The target is a TetR family transcriptional regulator from Streptomyces.

Target sequence: MSEETLGPRQRAAATKRARTRKMILDAARPLCDEYGYQGTTREQVAKAAAVAMPTLSKHFPLKRSLVVAAYEPELLPFIERAKDAVATEGDAREALIAFVRELAVMLTDHPTLCRALLPIGREEDPADQFHPLYYELEAVFGKLIETHWKGEPRYGREPSSSAQYHLMGLLGGISPPNPPRPAEVFSSVVLMSVL

Starting binder sequence: GKISRKTKIKFLKLYQKLIEEFDEVPLVYLFLYVLFLLVALGKKPKDITLEEVKKRLKEEYGIEPDEEQEKMLEKMFKLFKEAFKDE

Predicted starting complex, target first:
Amino acid sequence: MSEETLGPRQRAAATKRARTRKMILDAARPLCDEYGYQGTTREQVAKAAAVAMPTLSKHFPLKRSLVVAAYEPELLPFIERAKDAVATEGDAREALIAFVRELAVMLTDHPTLCRALLPIGREEDPADQFHPLYYELEAVFGKLIETHWKGEPRYGREPSSSAQYHLMGLLGGISPPNPPRPAEVFSSVVLMSVL
Amino acid sequence: GKISRKTKIKFLKLYQKLIEEFDEVPLVYLFLYVLFLLVALGKKPKDITLEEVKKRLKEEYGIEPDEEQEKMLEKMFKLFKEAFKDE
């Protein structure tokens, strides 16, 4: 809901909610970086943020959502750049290459984010297997492939099916507990498949 | 073709198992990609043959497996069939 459509009392509450959200995420990020997905709990984050568990639970009832949100500073601008690249339709091949390489680097540099986006190990959320930002990544990836392939589709492949597989492949291959590997191990295979 | 969430999870779990077991990321990745695309095109897992997968690996990626890679592909294909036995 936009703050501009709210009355003064509701705008003050929205500002406080946003400030509390930032406090929670600022506390979460170092814990996620140090202890990984398995080693980070919502209780640890609440303690570090100096907020009560009911307050934290109002913002982040699910651990997966808390962890993904902690990496929004990297993830959201990346998604927006990819969407801008689709809309601009400059060099489609270069945009696809940049997306795949940058995504592989981001996931490799932030294995906790990679694990949080991965739809496996959902003890906290058995009903929700995919985060909403997963679907945004999948959609923009598919658009980049579609733009690049527009002249000559390869071997009956649909861009959306290719995006689905390669996003799962990047997440699944990079994510702990798999041993760390250079990002280009994964980006090279993806680019071989989509270029 | 849209792949169901259940099927996506099956592929992902199989992928993690295979890269842990074989530590040859490019071959594991492309093997599963060929299978994923066949299923996305509507082919039932029970109707997919290893020979079809090998043909596509050769045609799309120029892969001609050596003796060790042949054994690896046979084992991976068996694991795929087991993971998808209910499909």

All structures and effects on binding described here are computed estimates, untested by experiment.

Is editing the binder's tyrosine 29 to isoleucine predicted to improve on the starting design? No, it is a step backward. On the binder's second helix, Tyr29 lies against the target's Tyr165, His166, Gly169 and Val189 and hydrogen-bonds to His166. The candidate cannot be placed reliably on the target, so any explanation is tentative, but this design may depend on the ring's reach.

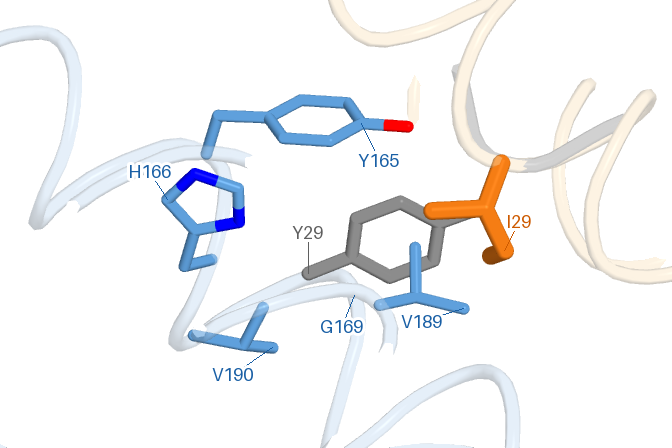
Tyrosine 29 to isoleucine, overlaid on the earlier pose near the target's Tyr165, His166 and Val189, with the old side chain gray, the new one orange and target residues blue. Only one of the repeated predictions is pictured each time, with dashes for its possible hydrogen bonds; a bond that most other predictions lack is treated as absent in the text.

If built, would a candidate changing phenylalanine 36 to leucine be expected to outbind the starting design? Probably not; it would fall short. Phe36, also on the second helix, rests against the target's Ser161, Gln164, Tyr165 and Met168. Leucine may be too small to cover that patch, although the candidate's position is too uncertain to tell.

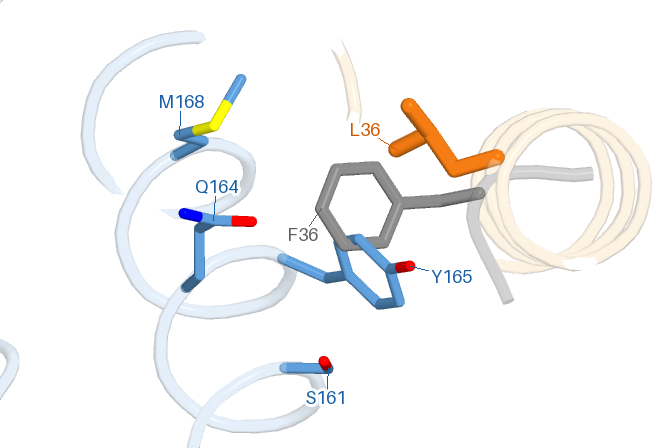
Phenylalanine 36 to leucine, with the target's Ser161, Gln164, Tyr165 and Met168.

With tyrosine 29 to methionine and tyrosine 61 to histidine together, is predicted binding stronger or weaker? Neither; it is about equal. Met29 loses the hydrogen bond to the target's His166 but packs against Phe186 and Val189. On the binder's third helix, His61 gives up tyrosine's contacts with the target's Arg157, Met192 and Ser193. Flexible methionine may be an adequate filler, but the two effects cannot be separated.

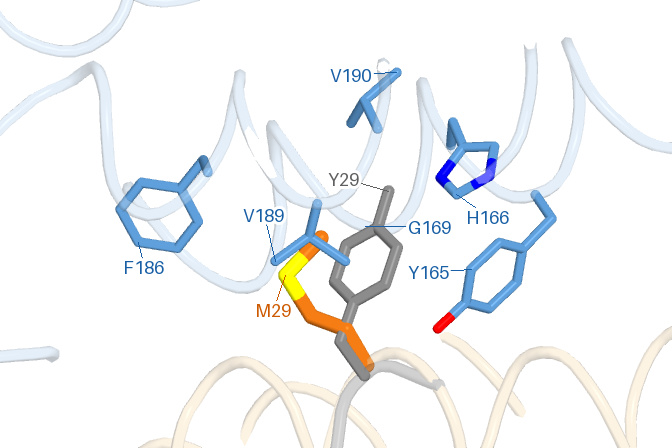
Tyrosine 29 to methionine, with the target's Tyr165, His166, Phe186 and Val189.

Is isoleucine 3 to leucine a predicted improvement? No, it is roughly equal. Ile3, in the binder's opening loop, only grazes the target's Gln164, and leucine makes no lasting contact, so little seems to be at stake.

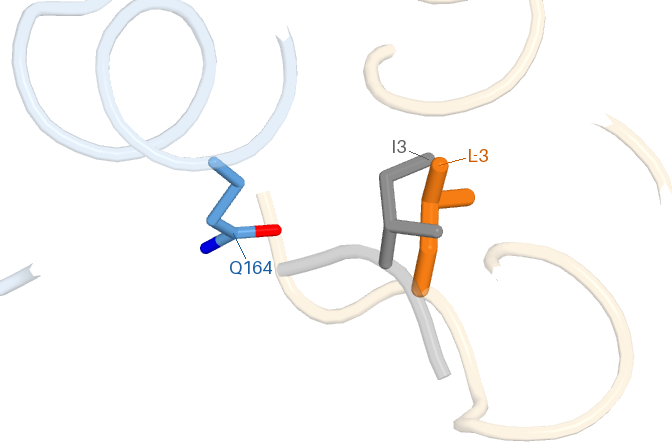
Isoleucine 3 to leucine, with the target's Gln164.

Would leucine 37 to glutamine be expected to beat the starting design? Most likely, yes, and this candidate becomes the current lead. Both side chains pack against the target's Arg157 from the second helix, while the binder's Tyr61 loses its hydrogen bond to that arginine. The contacts do not explain the gain, though a polar amide may suit a charged neighbor better than leucine does.

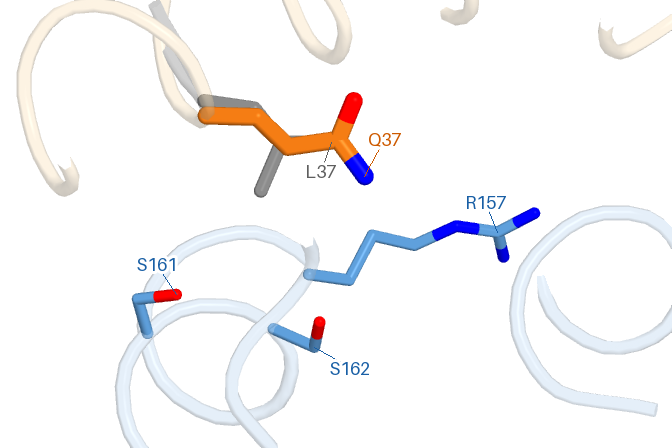
Leucine 37 to glutamine, with the target's Arg157, Ser161 and Ser162.

With Gln37 in place, does isoleucine 3 to leucine make modeled binding stronger or weaker? Neither. The loop residue again loses its faint touch on the target's Gln164. The binder's Tyr61 regains its bond to the target's Arg157, without evident benefit.

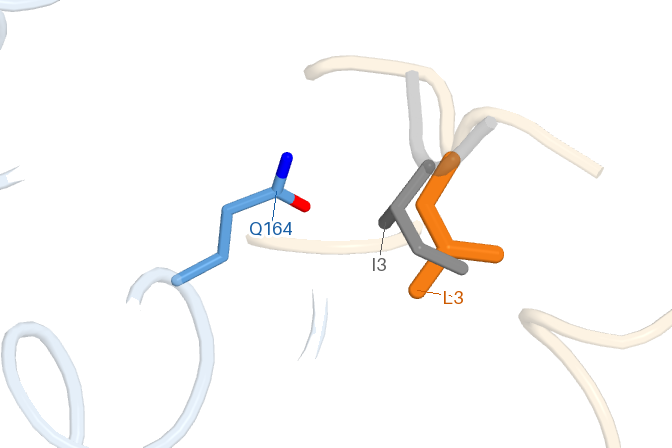
Isoleucine 3 to leucine, with the target's Gln164.

Are isoleucine 9 to proline and tyrosine 29 to leucine together predicted to improve on the current lead? No, they are a large step backward. Ile9, on the first helix, normally touches the target's Phe130, and Tyr29 reaches His166. The candidate has no dependable bound arrangement. Proline may disrupt the helix, and leucine lacks tyrosine's ring and hydroxyl, but neither edit can be blamed individually.

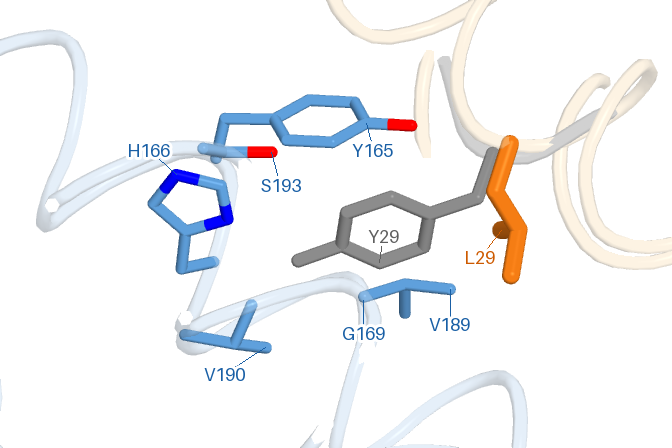
Tyrosine 29 to leucine, overlaid on the earlier pose near the target's Tyr165, His166 and Val189.

Would tyrosine 33 to glutamate be expected to outbind the current lead? Most likely, yes, by a wide margin, and the edit is carried forward. Tyr33, on the second helix, packs against the target's Arg157, Ser162, Tyr165, His166 and Ser193. Glutamate covers less surface but keeps the Tyr165 contacts and forms a salt bridge with Arg157. The binder's Tyr61 also gains hydrogen bonds to the target's Arg157 and Ser193. Charge pairing appears to matter more here than bulk.

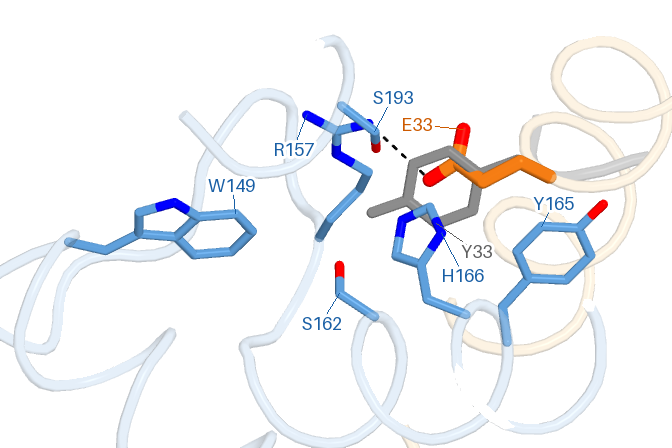
Tyrosine 33 to glutamate, with the target's Arg157, Ser162, Tyr165, His166 and Ser193.

Is predicted binding stronger or weaker after glycine 1 to glutamine? Neither; it is about equal. The binder's first residue only brushes the target around Ser161 and Gln164, and the longer side chain finds no steady partner.

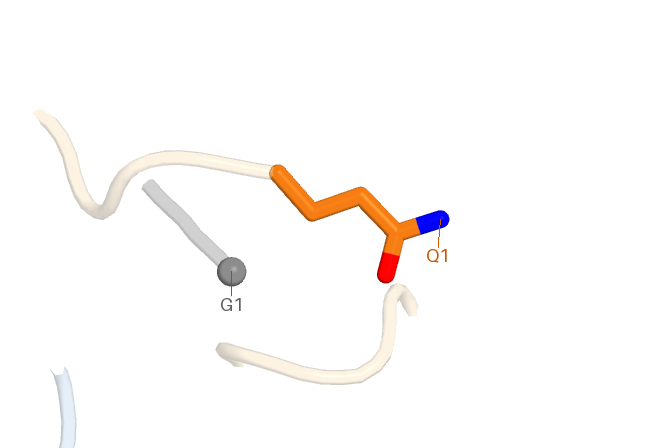
Glycine 1 to glutamine, with no target residue close enough to be drawn.

Is glutamate 33 to alanine a predicted improvement on the current lead? No, it is a major step backward. Alanine keeps the packing and backbone hydrogen bond with the target's Tyr165 but loses the salt bridge to Arg157. This suggests that glutamate's advantage comes from its carboxylate, and that simply removing tyrosine's bulk is not enough.

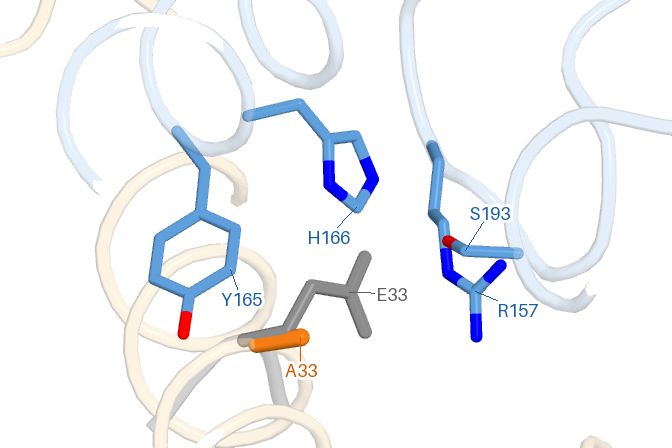
Glutamate 33 to alanine, with the target's Arg157, Tyr165, His166 and Ser193.

Would tyrosine 61 to phenylalanine be expected to beat the current lead? Probably not; they would be even. Removing the hydroxyl ends the hydrogen bonds to the target's Arg157 and Ser193, but the ring packs against both. Those bonds may contribute little overall, since they compete with bonds to water.

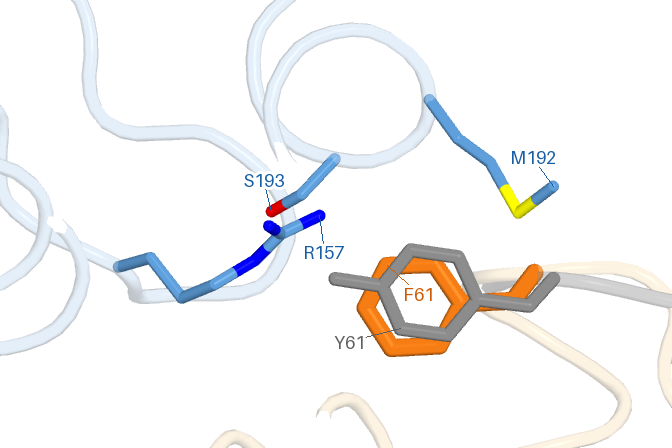
Tyrosine 61 to phenylalanine, with the target's Arg157, Met192 and Ser193.

Does aspartate 23 to asparagine strengthen or weaken modeled binding? Neither. In the loop between the binder's first two helices, a salt bridge to the target's Arg181 becomes a neutral hydrogen bond. That appears to serve about as well, so pairing charges does not pay equally everywhere.

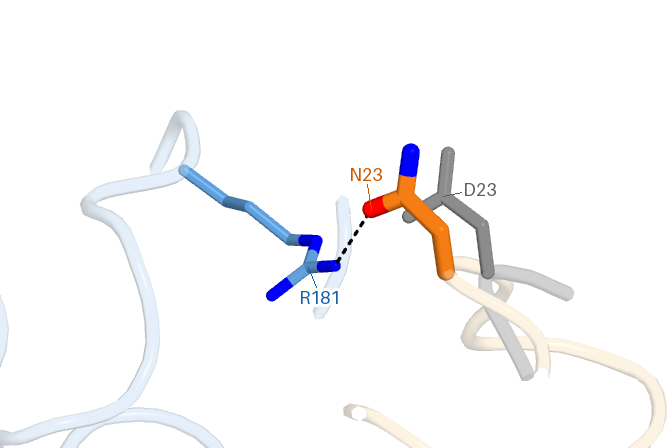
Aspartate 23 to asparagine, with the target's Arg181.

Are isoleucine 9 to serine and glutamate 59 to aspartate together a predicted improvement? No, they are roughly equal to the current lead. Ser9 loses isoleucine's contact with the target's Phe130, while either acid at position 59, on the third helix, merely skims the target's Tyr155. Neither original side chain seems essential.

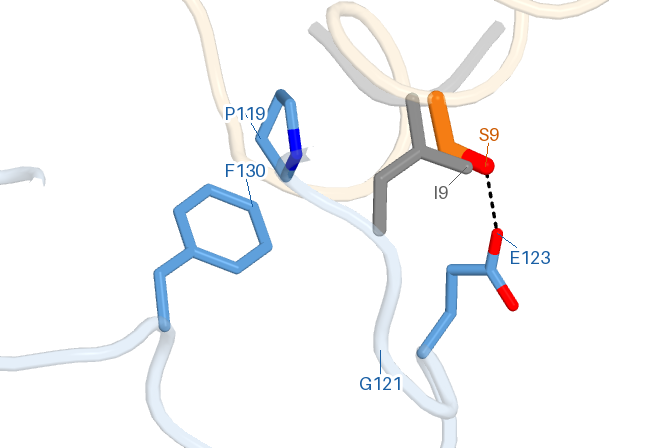
Isoleucine 9 to serine, with the target's Pro119, Glu123 and Phe130.

Would glutamate 20 to arginine, combined with tyrosine 29 to isoleucine, be expected to outbind the current lead? Most likely, yes, and both edits are kept. On the first helix, Glu20 has no stable partner, whereas arginine reaches the target's Asn178 with a hydrogen bond. Ile29 retains packing on the target's Val189 and the backbone bond to Tyr165 but loses the His166 contact. Isoleucine alone fared worse in the starting design, so Arg20 or the acquired Glu33 and Gln37 may make tyrosine dispensable. Neither new edit can claim the gain by itself.

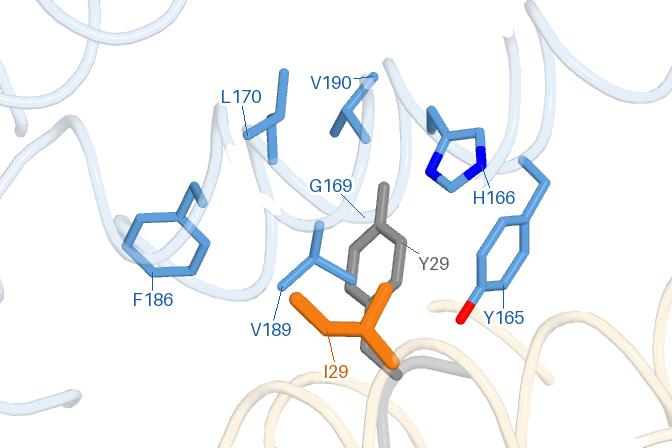
Tyrosine 29 to isoleucine, with the target's Tyr165, His166, Phe186 and Val189.

In this new lead, does tyrosine 61 to phenylalanine make predicted binding stronger or weaker? Neither. The ring again stays against the target's Arg157 and Ser193 without hydrogen-bonding to them, and the binder's Gln37 picks up a bond to the target's Ser161. The hydroxyl still looks optional.

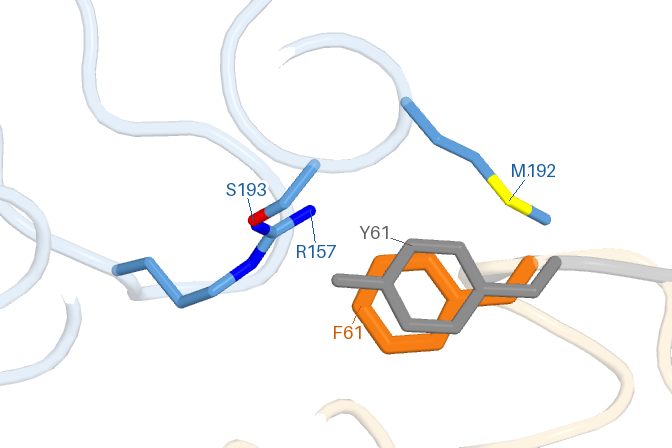
Tyrosine 61 to phenylalanine, with the target's Arg157, Met192 and Ser193.

Are arginine 5 to lysine and leucine 41 to lysine together predicted to improve on the current lead? No, they are about level with it. On the first helix, Lys5 trades packing on the target's Pro126 for a hydrogen bond to the Asp128 backbone. On the second, Leu41 hardly reaches the target's Gly156, while lysine packs there and bonds to the Tyr155 backbone. Such bonds to loops may be too exposed to add much.

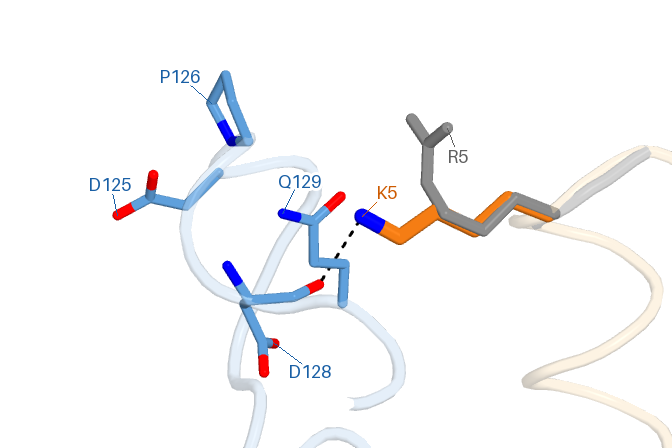
Arginine 5 to lysine, with the target's Asp125, Pro126, Asp128 and Gln129.

Would glutamate 59 to glycine be expected to beat the current lead? Probably not; they would be even. Both residues make only glancing contact with the target's Tyr155, so the side chain appears to contribute little.

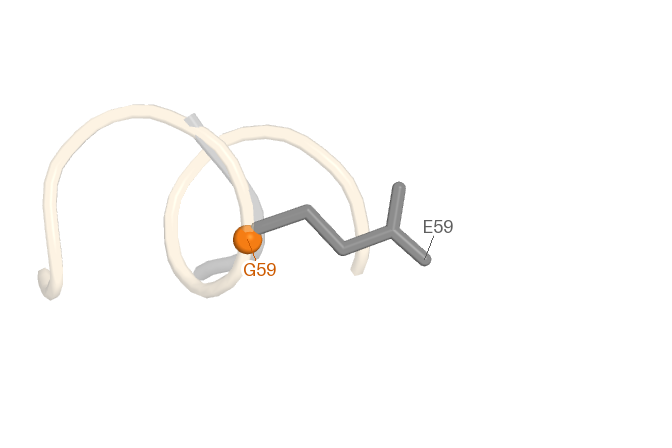
Glutamate 59 to glycine, with no target residue close enough to be drawn.

Is modeled binding stronger or weaker with lysine 8 to phenylalanine? Neither; it is about equal. Lys8, on the first helix, packs against the target's Phe130, Tyr134 and Met168, hydrogen-bonds to Tyr134 and forms a salt bridge with Glu138. Phenylalanine loses the polar bonds but extends the packing to Pro119 and Gln164, while the binder's Lys2 takes over the bridge to the target's Glu138. These changes plausibly cancel.

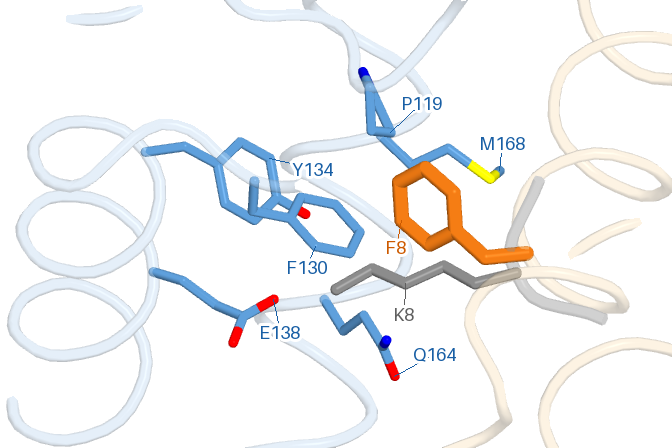
Lysine 8 to phenylalanine, with the target's Pro119, Phe130, Tyr134, Glu138, Gln164 and Met168.

The best design overall carries leucine 37 to glutamine, tyrosine 33 to glutamate, glutamate 20 to arginine and tyrosine 29 to isoleucine. It is predicted to bind far better than the starting design, and its interface is modeled with confidence.

Final binder sequence: GKISRKTKIKFLKLYQKLIREFDEVPLVILFLEVLFQLVALGKKPKDITLEEVKKRLKEEYGIEPDEEQEKMLEKMFKLFKEAFKDE

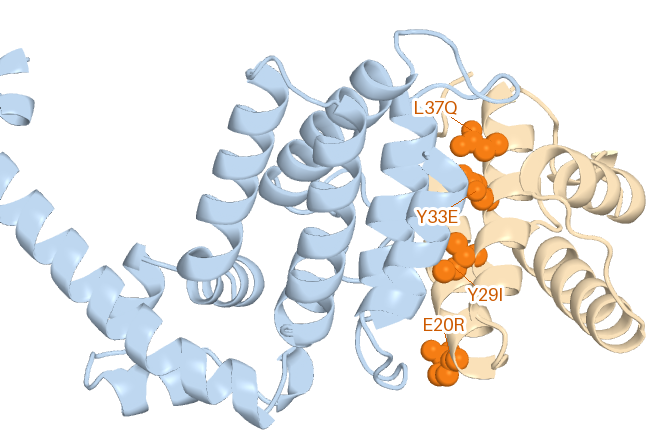
The whole final complex, with the target pale blue, the binder pale orange and the side chains that differ from the start as orange spheres.

Above all, the predictions favor glutamate at binder position 33, where it pairs with the target's Arg157 and, in the final model, also hydrogen-bonds to His166 and Ser193. They favor polar glutamine over leucine at neighboring position 37, and Arg20, reaching the target's Asn178, in combination with Ile29.

Much of the remaining modeled interface is nonpolar or aromatic. The binder's Phe11, Leu12, Tyr15, Leu32 and Phe36 cover the target helix bearing Tyr165, Met168 and Gly169, while the binder's Val25, Pro26, Ile29 and Leu30 meet the target's Val185 and Val189. Among these, only positions 29 and 36 were varied. Position 61 accepts either tyrosine or phenylalanine, and position 8 either lysine or phenylalanine. Positions 1, 3, 23 and 59 seem indifferent to the edits tried.

The predictions argue against alanine at binder position 33, leucine at 36, and proline at 9 combined with leucine at 29. They also caution against isoleucine at 29 on its own, since it is favored only alongside Arg20, Glu33 and Gln37.